# Nanobody replacements against a Spy/CpxP family chaperone

The target is a Spy/CpxP family protein refolding chaperone from Paraburkholderia.

Target sequence: MKELHAELKITPAEEDQWAKVADVMRNHAKTVDDLIQRRHDNAQQQNAVENLQSWNEIARANAEGSKAMLDAFSALYTSMPDSQKKLADAAFRPTEAHTK

Starting nanobody, numbered sequentially: QVQLVESGGGVVQTGDSLMLSCTVSGHFLFLPRMGWFRQTPRKQREFVAAISSSGDYTIYGNSVKGRFTVSRDNAKNMVYLRMNSLKPEDTAVYFCAVIDPNVPDVDDPDGYDYWGQGTQVTVSS

The two are predicted to dock like this:
Amino acid sequence: MKELHAELKITPAEEDQWAKVADVMRNHAKTVDDLIQRRHDNAQQQNAVENLQSWNEIARANAEGSKAMLDAFSALYTSMPDSQKKLADAAFRPTEAHTK
Amino acid sequence: QVQLVESGGGVVQTGDSLMLSCTVSGHFLFLPRMGWFRQTPRKQREFVAAISSSGDYTIYGNSVKGRFTVSRDNAKNMVYLRMNSLKPEDTAVYFCAVIDPNVPDVDDPDGYDYWGQGTQVTVSS
């Protein structure tokens, strides 16, 4: 979070919109962390359907977090000057040298 | 570009403590969940510990629970593994790793996207 703030060169005028982006990141991380912890804690008691339900809950939380991030970041990005948009474009570019 | 660099390994005696560090660099949309794994030459990678993005939730492998503590300092982009009461069985190459945020099982090495090069820990009897 600090690294992205610095890398995008977030200005004082952008801090309120950045705060909304940061809140989305934080809330998403907490939601997914809670679900993953519960999945781990319950792993030995779940039947196959419960296992799939747990997996689906995490996948849905990630999808919702991505949507929330898109909405919050798009508002910030639209207000950025072109030079700052280029920094953002570079920061979000996938890492090509590292593949699974 | 994501890079993970482990440090702090070495040769220690049974009963000693050691702290490993992992420097995490790169661009993440979300602050990553991190794991520690270890490997000996003839065995598959063994899950050691995982830590949530905030550092508030930790999960440990059964063989290290109660002896090891994982922590992080997000201001420094560092993840740590404090290893207490070390045993010869803890001898291994220790790796830090970043999990794919869509993978639910933190103890499955196949779910980790990025790996460090590893640091050797050797515990003498």

All structures and effects described here come from computation, not from experiment.

## Ser53 to Arg

Replacing Ser53 with Arg in CDR2 leaves predicted binding about the same. The serine only grazes target Ala29 and Asp33, whereas arginine packs against Ala29 and hydrogen-bonds to Asp33 through its backbone. Its charge finds no salt bridge, and the starting design remains the running best.

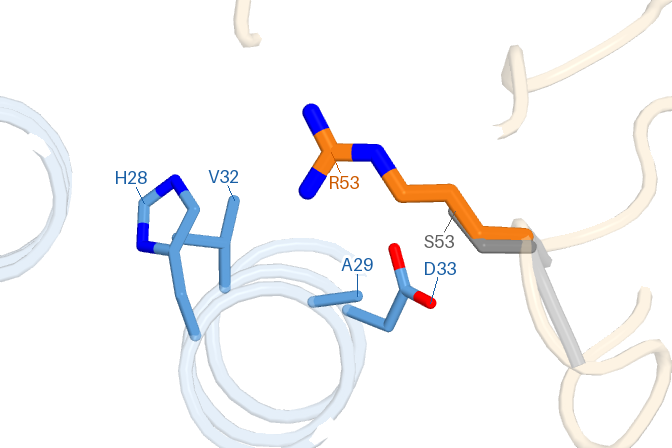
Ser53 to Arg near target Ala29 and Asp33, with the old side chain gray, the new one orange and target residues blue. Dashes in these pictures mark polar contacts in a single prediction; only those that persist from model to model count as bonds in the text.

## His27 to Tyr

The CDR1 replacement His27 to Tyr is predicted to improve binding. Histidine hydrogen-bonds to target Glu7 and lies against Glu7 and Ala91, yet tyrosine holds no lasting contact. The benefit may come from its neighbours: the Gly26 backbone now bonds to target Glu3, and Phe28 packs on Glu3 and Leu4, although binder Pro104 leaves target Ile58. This mutant becomes the running best.

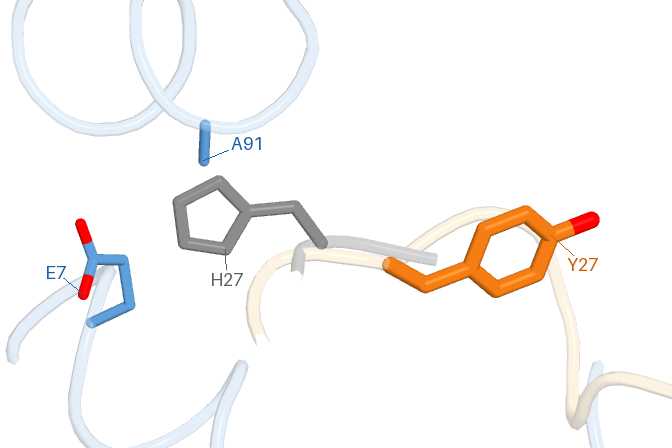
His27 to Tyr beside target Glu7 and Ala91.

## Tyr57 to Lys

With Tyr57 changed to Lys in CDR2, the mutant scores level with the running best. Tyrosine rests on target Asp33, Asp34 and Gln37 and hydrogen-bonds to Asp34. Lysine makes a salt bridge with Asp34 but gives up the packing on Asp33, as binder Ser54 loses a backbone bond there. The changes appear to cancel, and tyrosine stays.

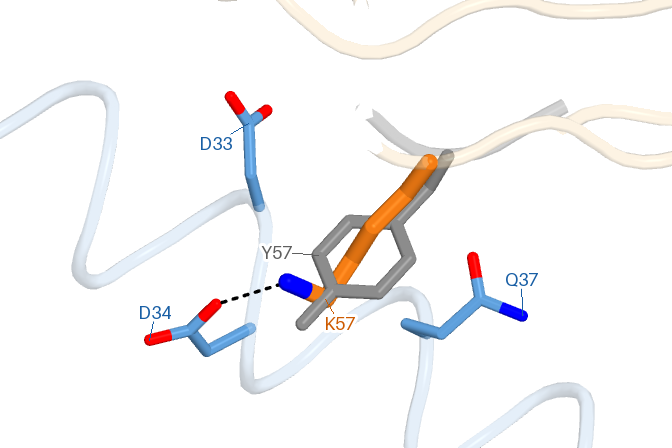
Tyr57 to Lys beside target Asp33, Asp34 and Gln37.

## Gly26 to Asp, Phe28 to Leu and Ser52 to Lys

Together, Gly26 to Asp, Phe28 to Leu and Ser52 to Lys are predicted to impair binding severely. The mutant has no reliable modelled complex and is dropped. In CDR1, aspartate brings negative charge to a position that bonded to target Glu3, and leucine removes a ring covering Glu3, Leu4, Glu7 and Ala91. In CDR2, lysine may crowd target Asp33. Any of these could contribute.

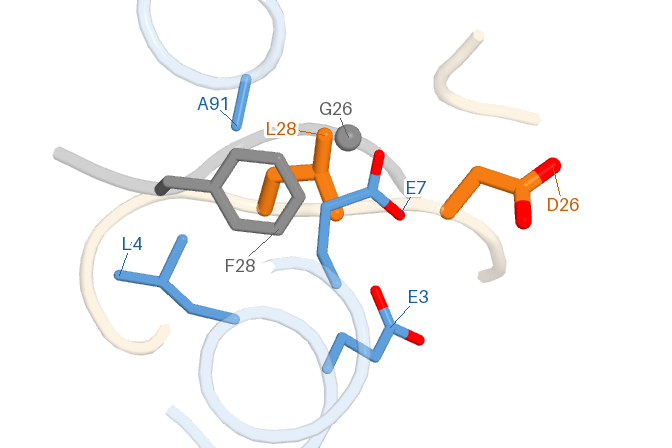
Phe28 to Leu and Gly26 to Asp near target Glu3, Leu4, Glu7 and Ala91.

## Pro109 to Phe

Changing Pro109 to Phe in CDR3 has little predicted effect on binding. Neither side chain keeps steady contact with the target. Elsewhere, binder Tyr57 exchanges target Asp33 and Asp34 for His40 and Asp41, suggesting that its ring has no strongly preferred site. Proline is retained.

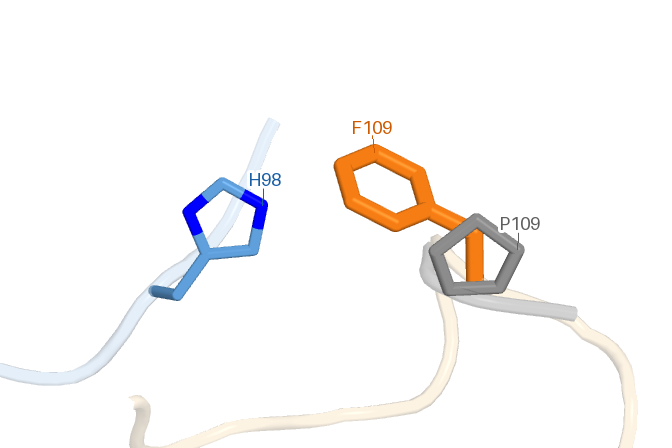
Pro109 to Phe, shown with target His98.

## Asp105 to Asn

The Asp105 to Asn mutant scores below the running best and is discarded. This CDR3 aspartate forms a salt bridge with target Arg39, and with asparagine the nanobody cannot be placed confidently. Because the replacement keeps nearly the same shape while removing the charge, the ion pair is probably what matters.

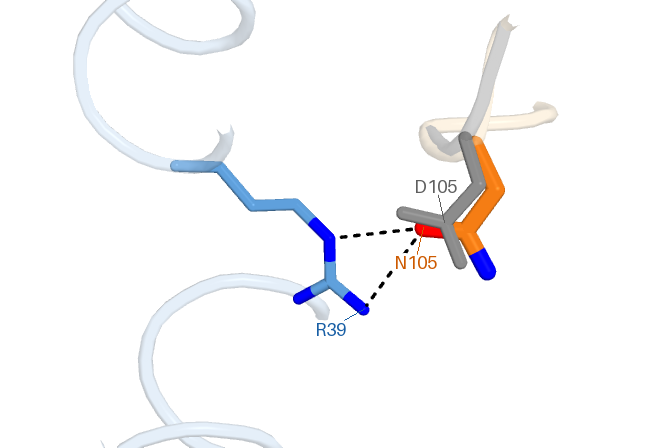
Asp105 to Asn opposite target Arg39.

## Ser52 to His

Predicted binding is essentially unchanged by Ser52 to His in CDR2. Serine packs only against target Asp33; histidine also reaches Ile36 and Gln37 and hydrogen-bonds to the Asp33 backbone. The site evidently has room for a ring, but the added contacts bring no clear advantage, so serine stays.

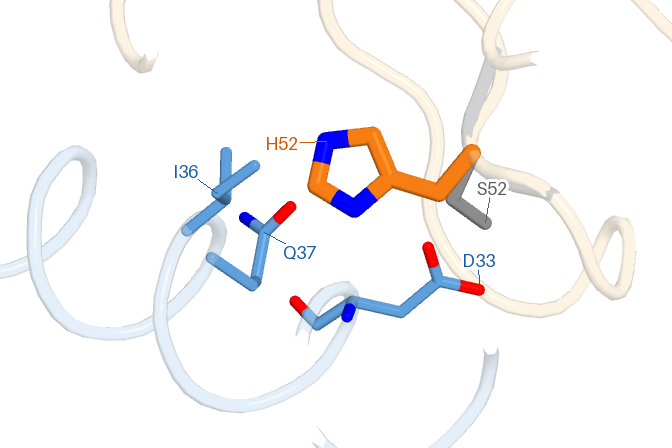
Ser52 to His beside target Asp33, Ile36 and Gln37.

## Ser53 to Thr

Ser53 to Thr scores on a par with the running best and is not adopted. In this background, the serine bonds to target Asp33 through both backbone and side chain. Threonine, which also has a hydroxyl, preserves those bonds and adds packing on Ala29 and Asp33, while binder Phe30 loses touch with target Met25.

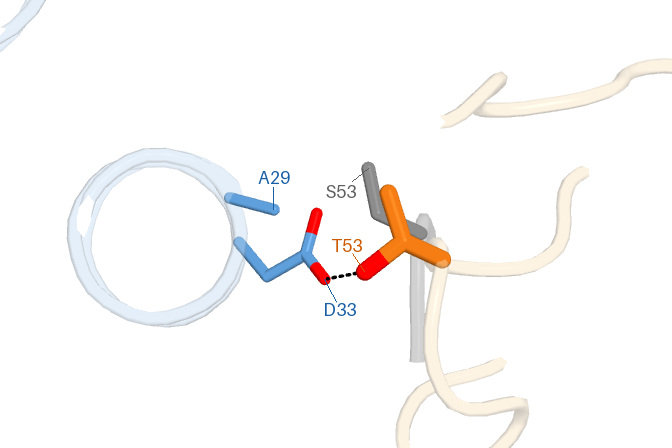
Ser53 to Thr beside target Ala29 and Asp33.

## Val106 to Glu

Replacing Val106 with Glu in CDR3 makes no appreciable difference to predicted binding. Valine just brushes target Ile36, while the longer glutamate packs against His40 and hydrogen-bonds to it. Binder Tyr57 also moves toward His40, abandoning Asp33 and Asp34, which may offset the new bond. The running best stands.

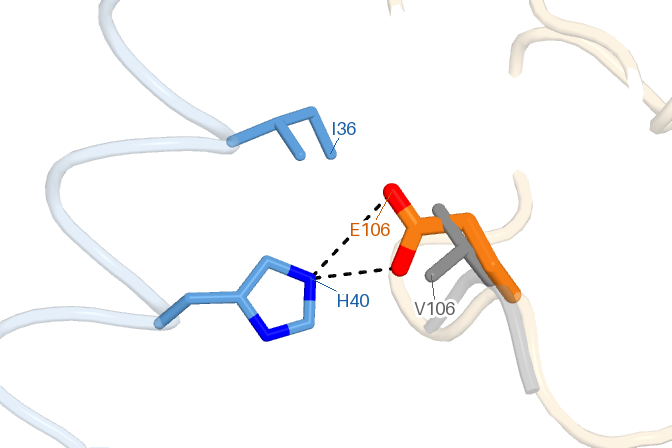
Val106 to Glu near target Ile36 and His40.

## Gly26 to Ile, Phe28 to Tyr and Phe30 to Lys

The CDR1 combination of Gly26 to Ile, Phe28 to Tyr and Phe30 to Lys is predicted to impair binding. Its placement is uncertain, and it is set aside. Phe30 had packed on target Met25, His28 and Met69, a largely nonpolar patch that should suit lysine poorly. However, losing the flexible glycine or adding a hydroxyl to Phe28 could also disturb the loop near target Glu3.

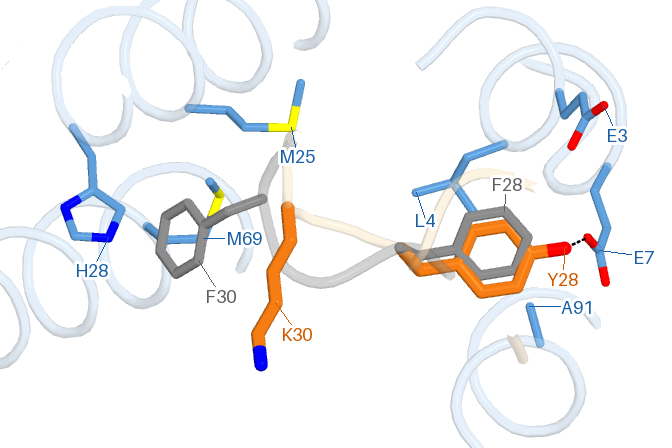
Phe28 to Tyr and Phe30 to Lys, with target Glu3, Glu7, Met25, His28 and Met69.

## Ser53 to Thr, Pro104 to Glu and Tyr114 to Asp

A mutant carrying Ser53 to Thr, Pro104 to Glu and Tyr114 to Asp scores below the running best. It yields no trustworthy complex and is not kept. Threonine was tolerated alone, so suspicion falls on the CDR3 replacements. Both put a carboxylate in place of a packing ring: Pro104 lay against target Arg39 and Trp55, and Tyr114 against Thr95.

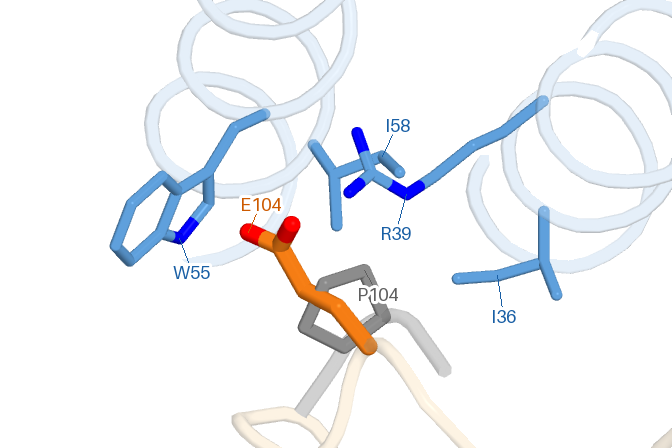
Pro104 to Glu, laid onto the earlier design's pose, near target Ile36, Arg39, Trp55 and Ile58.

## Arg33 to Glu and Asp113 to Pro

Predicted binding is greatly impaired by Arg33 to Glu with Asp113 to Pro. No dependable pose emerges, and the pair is rejected. Binder Arg33, in CDR1, packs on target Ile36 and formed a salt bridge with target Asp33 in the starting design, so reversing its charge may cause repulsion. Asp113 has no stable target contact, but proline there could reshape CDR3.

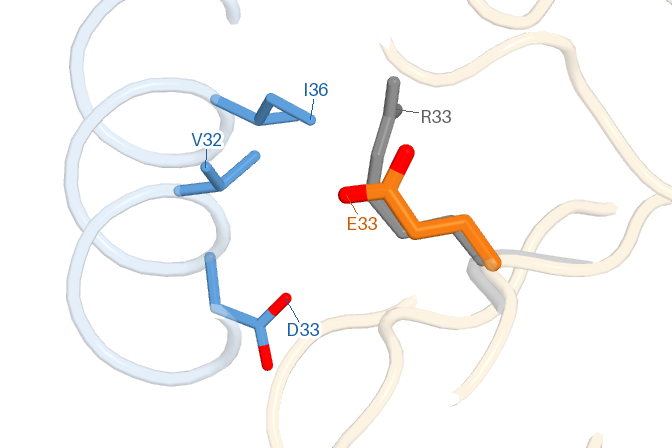
Binder Arg33 to Glu near target Val32, Asp33 and Ile36.

## Phe28 to Leu, Arg33 to Ile and Pro104 to Trp

Combining Phe28 to Leu, Arg33 to Ile and Pro104 to Trp gives a mutant that scores below the running best. It too lacks a convincing pose and is dropped. Three contact sites change at once: leucine offers less surface around target Leu4 and Ala91, isoleucine removes positive charge near Asp33 and Ile36, and tryptophan adds bulk against Arg39 and Trp55. Their effects cannot be separated.

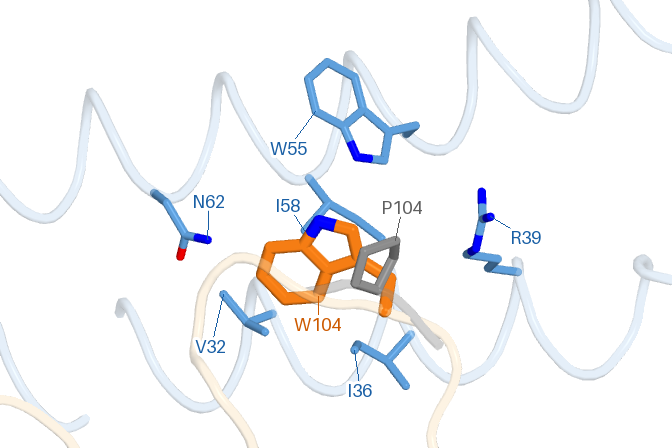
Pro104 to Trp among target Ile36, Arg39, Trp55 and Ile58.

## Ser54 to Gln, Tyr57 to Asn and Val103 to Met

Ser54 to Gln, Tyr57 to Asn and Val103 to Met together leave predicted binding much as it was. Glutamine loses the serine's bonds to target Asp33, asparagine keeps the tyrosine's bond to Asp34, and methionine, like valine, only skims Ile36. Binder Arg33 and Asp56 gain salt bridges to target Asp33 and Lys30, respectively, but Phe28 loses packing on Glu3, Leu4 and Ala91. None of the replacements is carried forward.

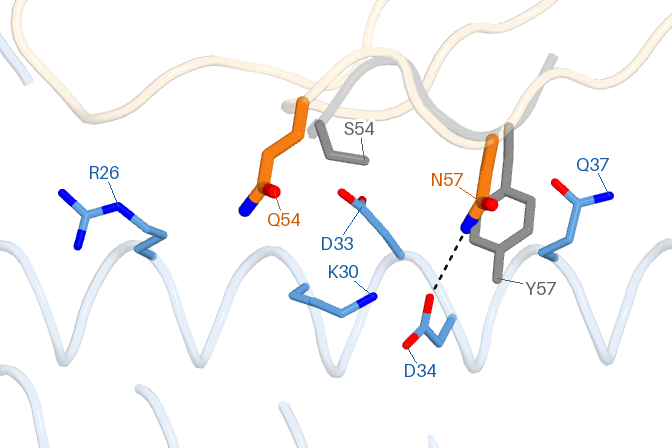
Tyr57 to Asn and Ser54 to Gln near target Arg26, Lys30, Asp33, Asp34 and Gln37.

## Ser54 to Glu and Tyr114 to Trp

The mutant with Ser54 to Glu and Tyr114 to Trp scores above the running best and takes its place. In CDR2, glutamate trades the serine's bonds to target Asp33 for a salt bridge with Arg26. In CDR3, tryptophan loses the tyrosine's contact with target Thr95. CDR1 also rearranges, with Tyr27 settling onto target Glu3, Leu4 and Glu7 as Gly26 and Phe28 lose contacts there. The salt bridge is a plausible contributor, but neither replacement is tested alone.

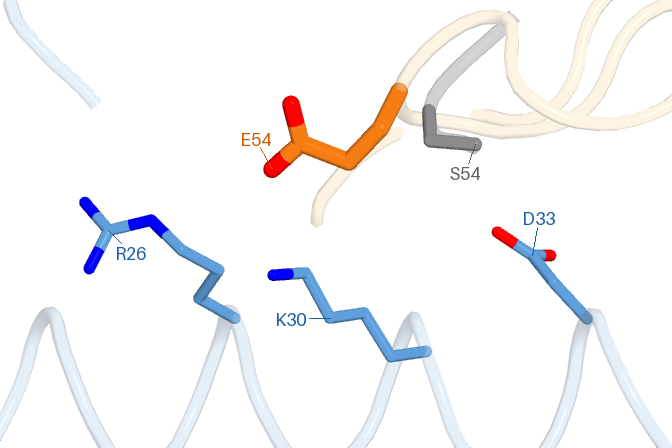
Ser54 to Glu near target Arg26, Lys30 and Asp33.

## Pro104 to Val

On its own, Pro104 to Val is predicted to impair binding sharply. Valine packs on the same target residues as proline, Arg39, Trp55 and Ile58, so local contacts do not explain the loss. Elsewhere, binder Tyr27 loses its bond to the target Ala91 backbone, and Asn102 its packing on target Asn62. Proline restricts the backbone and may hold CDR3 in a suitable shape; it is retained.

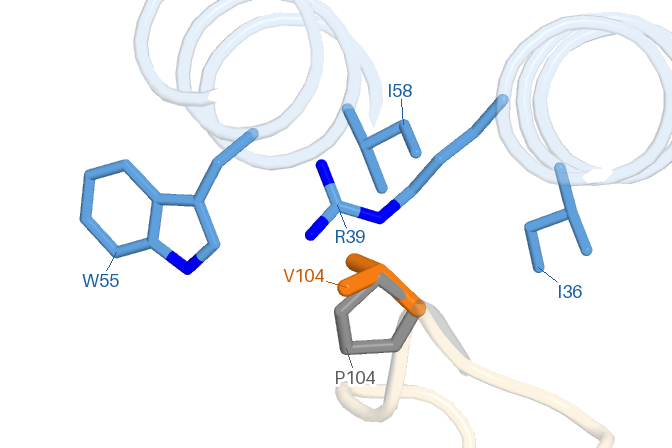
Pro104 to Val beside target Arg39, Trp55 and Ile58.

## Tyr57 to Gly

Tyr57 to Gly is predicted to improve binding, making this mutant the running best. By now the tyrosine packs only on target Gln37, which glycine scarcely reaches, but the neighbouring Asp56 gains a salt bridge with target Lys30. Since lysine at position 57 brought no gain, nor asparagine in combination, glycine's flexibility or lack of a side chain may be what lets CDR2 settle.

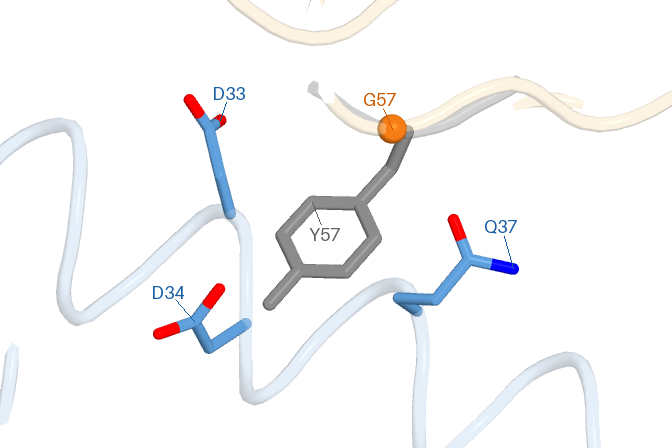
Tyr57 to Gly near target Asp33, Asp34 and Gln37.

## Ser53 to Trp, Pro101 to Leu and Tyr112 to Leu

With Ser53 to Trp, Pro101 to Leu and Tyr112 to Leu, the mutant scores above the running best, and all three are kept. In CDR3, Pro101 only grazed target Val32 and Asn62, whereas leucine packs on His28, Ala29 and Val32 and bonds to Asn62 through its backbone. Trp53 keeps just the backbone bond to target Asp33, and position 112 remains without steady contact.

Binder Phe30 also gains packing on target His28 and Met69, and Thr58 a backbone bond to Gln37, while Leu31 leaves Ala29. Better nonpolar packing is a reasonable explanation, though the credit belongs to the group.

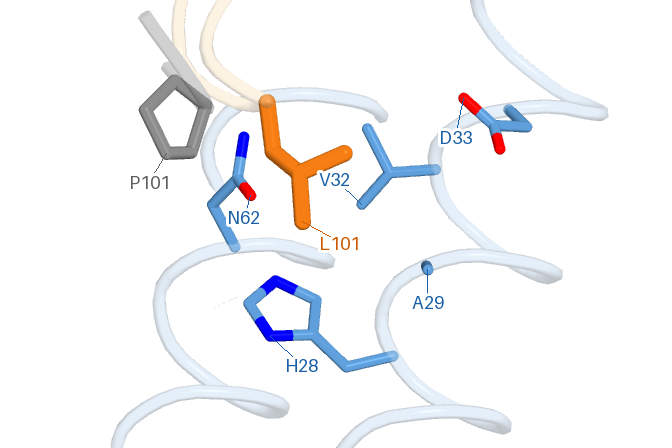
Pro101 to Leu among target His28, Ala29, Val32 and Asn62.

## Phe30 to Leu

Replacing Phe30 with Leu in CDR1 is predicted to impair binding. Phenylalanine packs on target His28 and Met69, but leucine makes only a glancing contact with His28. Being hydrophobic is apparently not enough here without the reach and flat face of the ring. Phenylalanine stays.

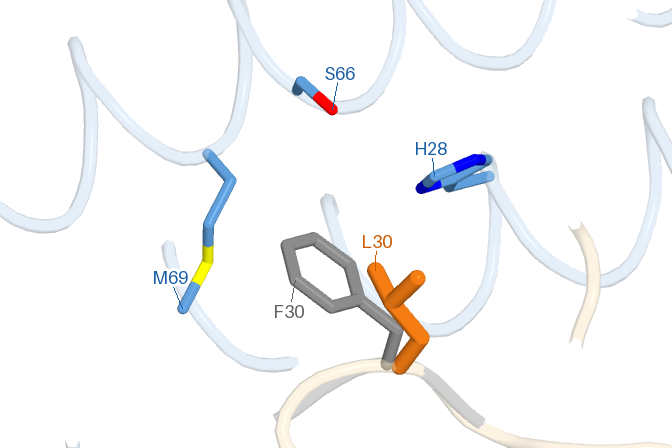
Phe30 to Leu near target His28, Ser66 and Met69.

## What the target wants from a binder

The best design carries His27 to Tyr, Ser53 to Trp, Ser54 to Glu, Tyr57 to Gly, Pro101 to Leu, Tyr112 to Leu and Tyr114 to Trp. It scores far above the starting nanobody, and its interface is predicted with confidence.

Final sequence: QVQLVESGGGVVQTGDSLMLSCTVSGYFLFLPRMGWFRQTPRKQREFVAAISWEGDGTIYGNSVKGRFTVSRDNAKNMVYLRMNSLKPEDTAVYFCAVIDLNVPDVDDPDGLDWWGQGTQVTVSS

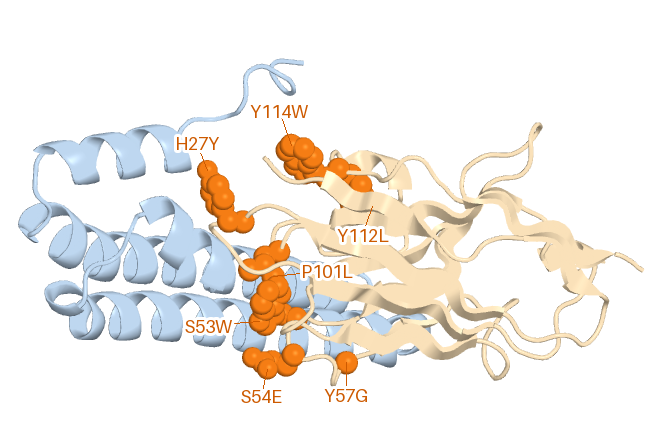
The final complex, with the target pale blue, the nanobody pale orange and side chains that differ from the start as orange spheres.

The predictions favor aromatic and nonpolar side chains in CDR1. Tyr27 covers target Glu3, Leu4, Glu7 and Ala91, Leu29 meets Leu4 and Phe92, and Phe30 lies on His28 and Met69. From CDR3, Leu101 extends this packing across target His28, Ala29 and Val32, while the rigid Pro104 sits against Trp55 and Ile58.

Among polar contacts, the clearest preference is for negative charge at binder position 105, opposite target Arg39. Binder Arg33 pairs with target Asp33 and Asn102 bonds to target Asn62, though neither is tested alone. CDR2 is more tolerant, with glycine favored at position 57. Its salt bridges to target Arg26 and Lys30 are not steady features of the final model, so they appear optional.

The predictions argue against neutralizing Asp105, shrinking Phe30 or replacing Pro104, even when the new side chain keeps the same contacts. Changes to Gly26, Phe28 and Arg33 also warrant caution, although they fare poorly only as parts of combinations. Extra contacts at binder positions 52, 53 or 106 do not by themselves improve predicted binding.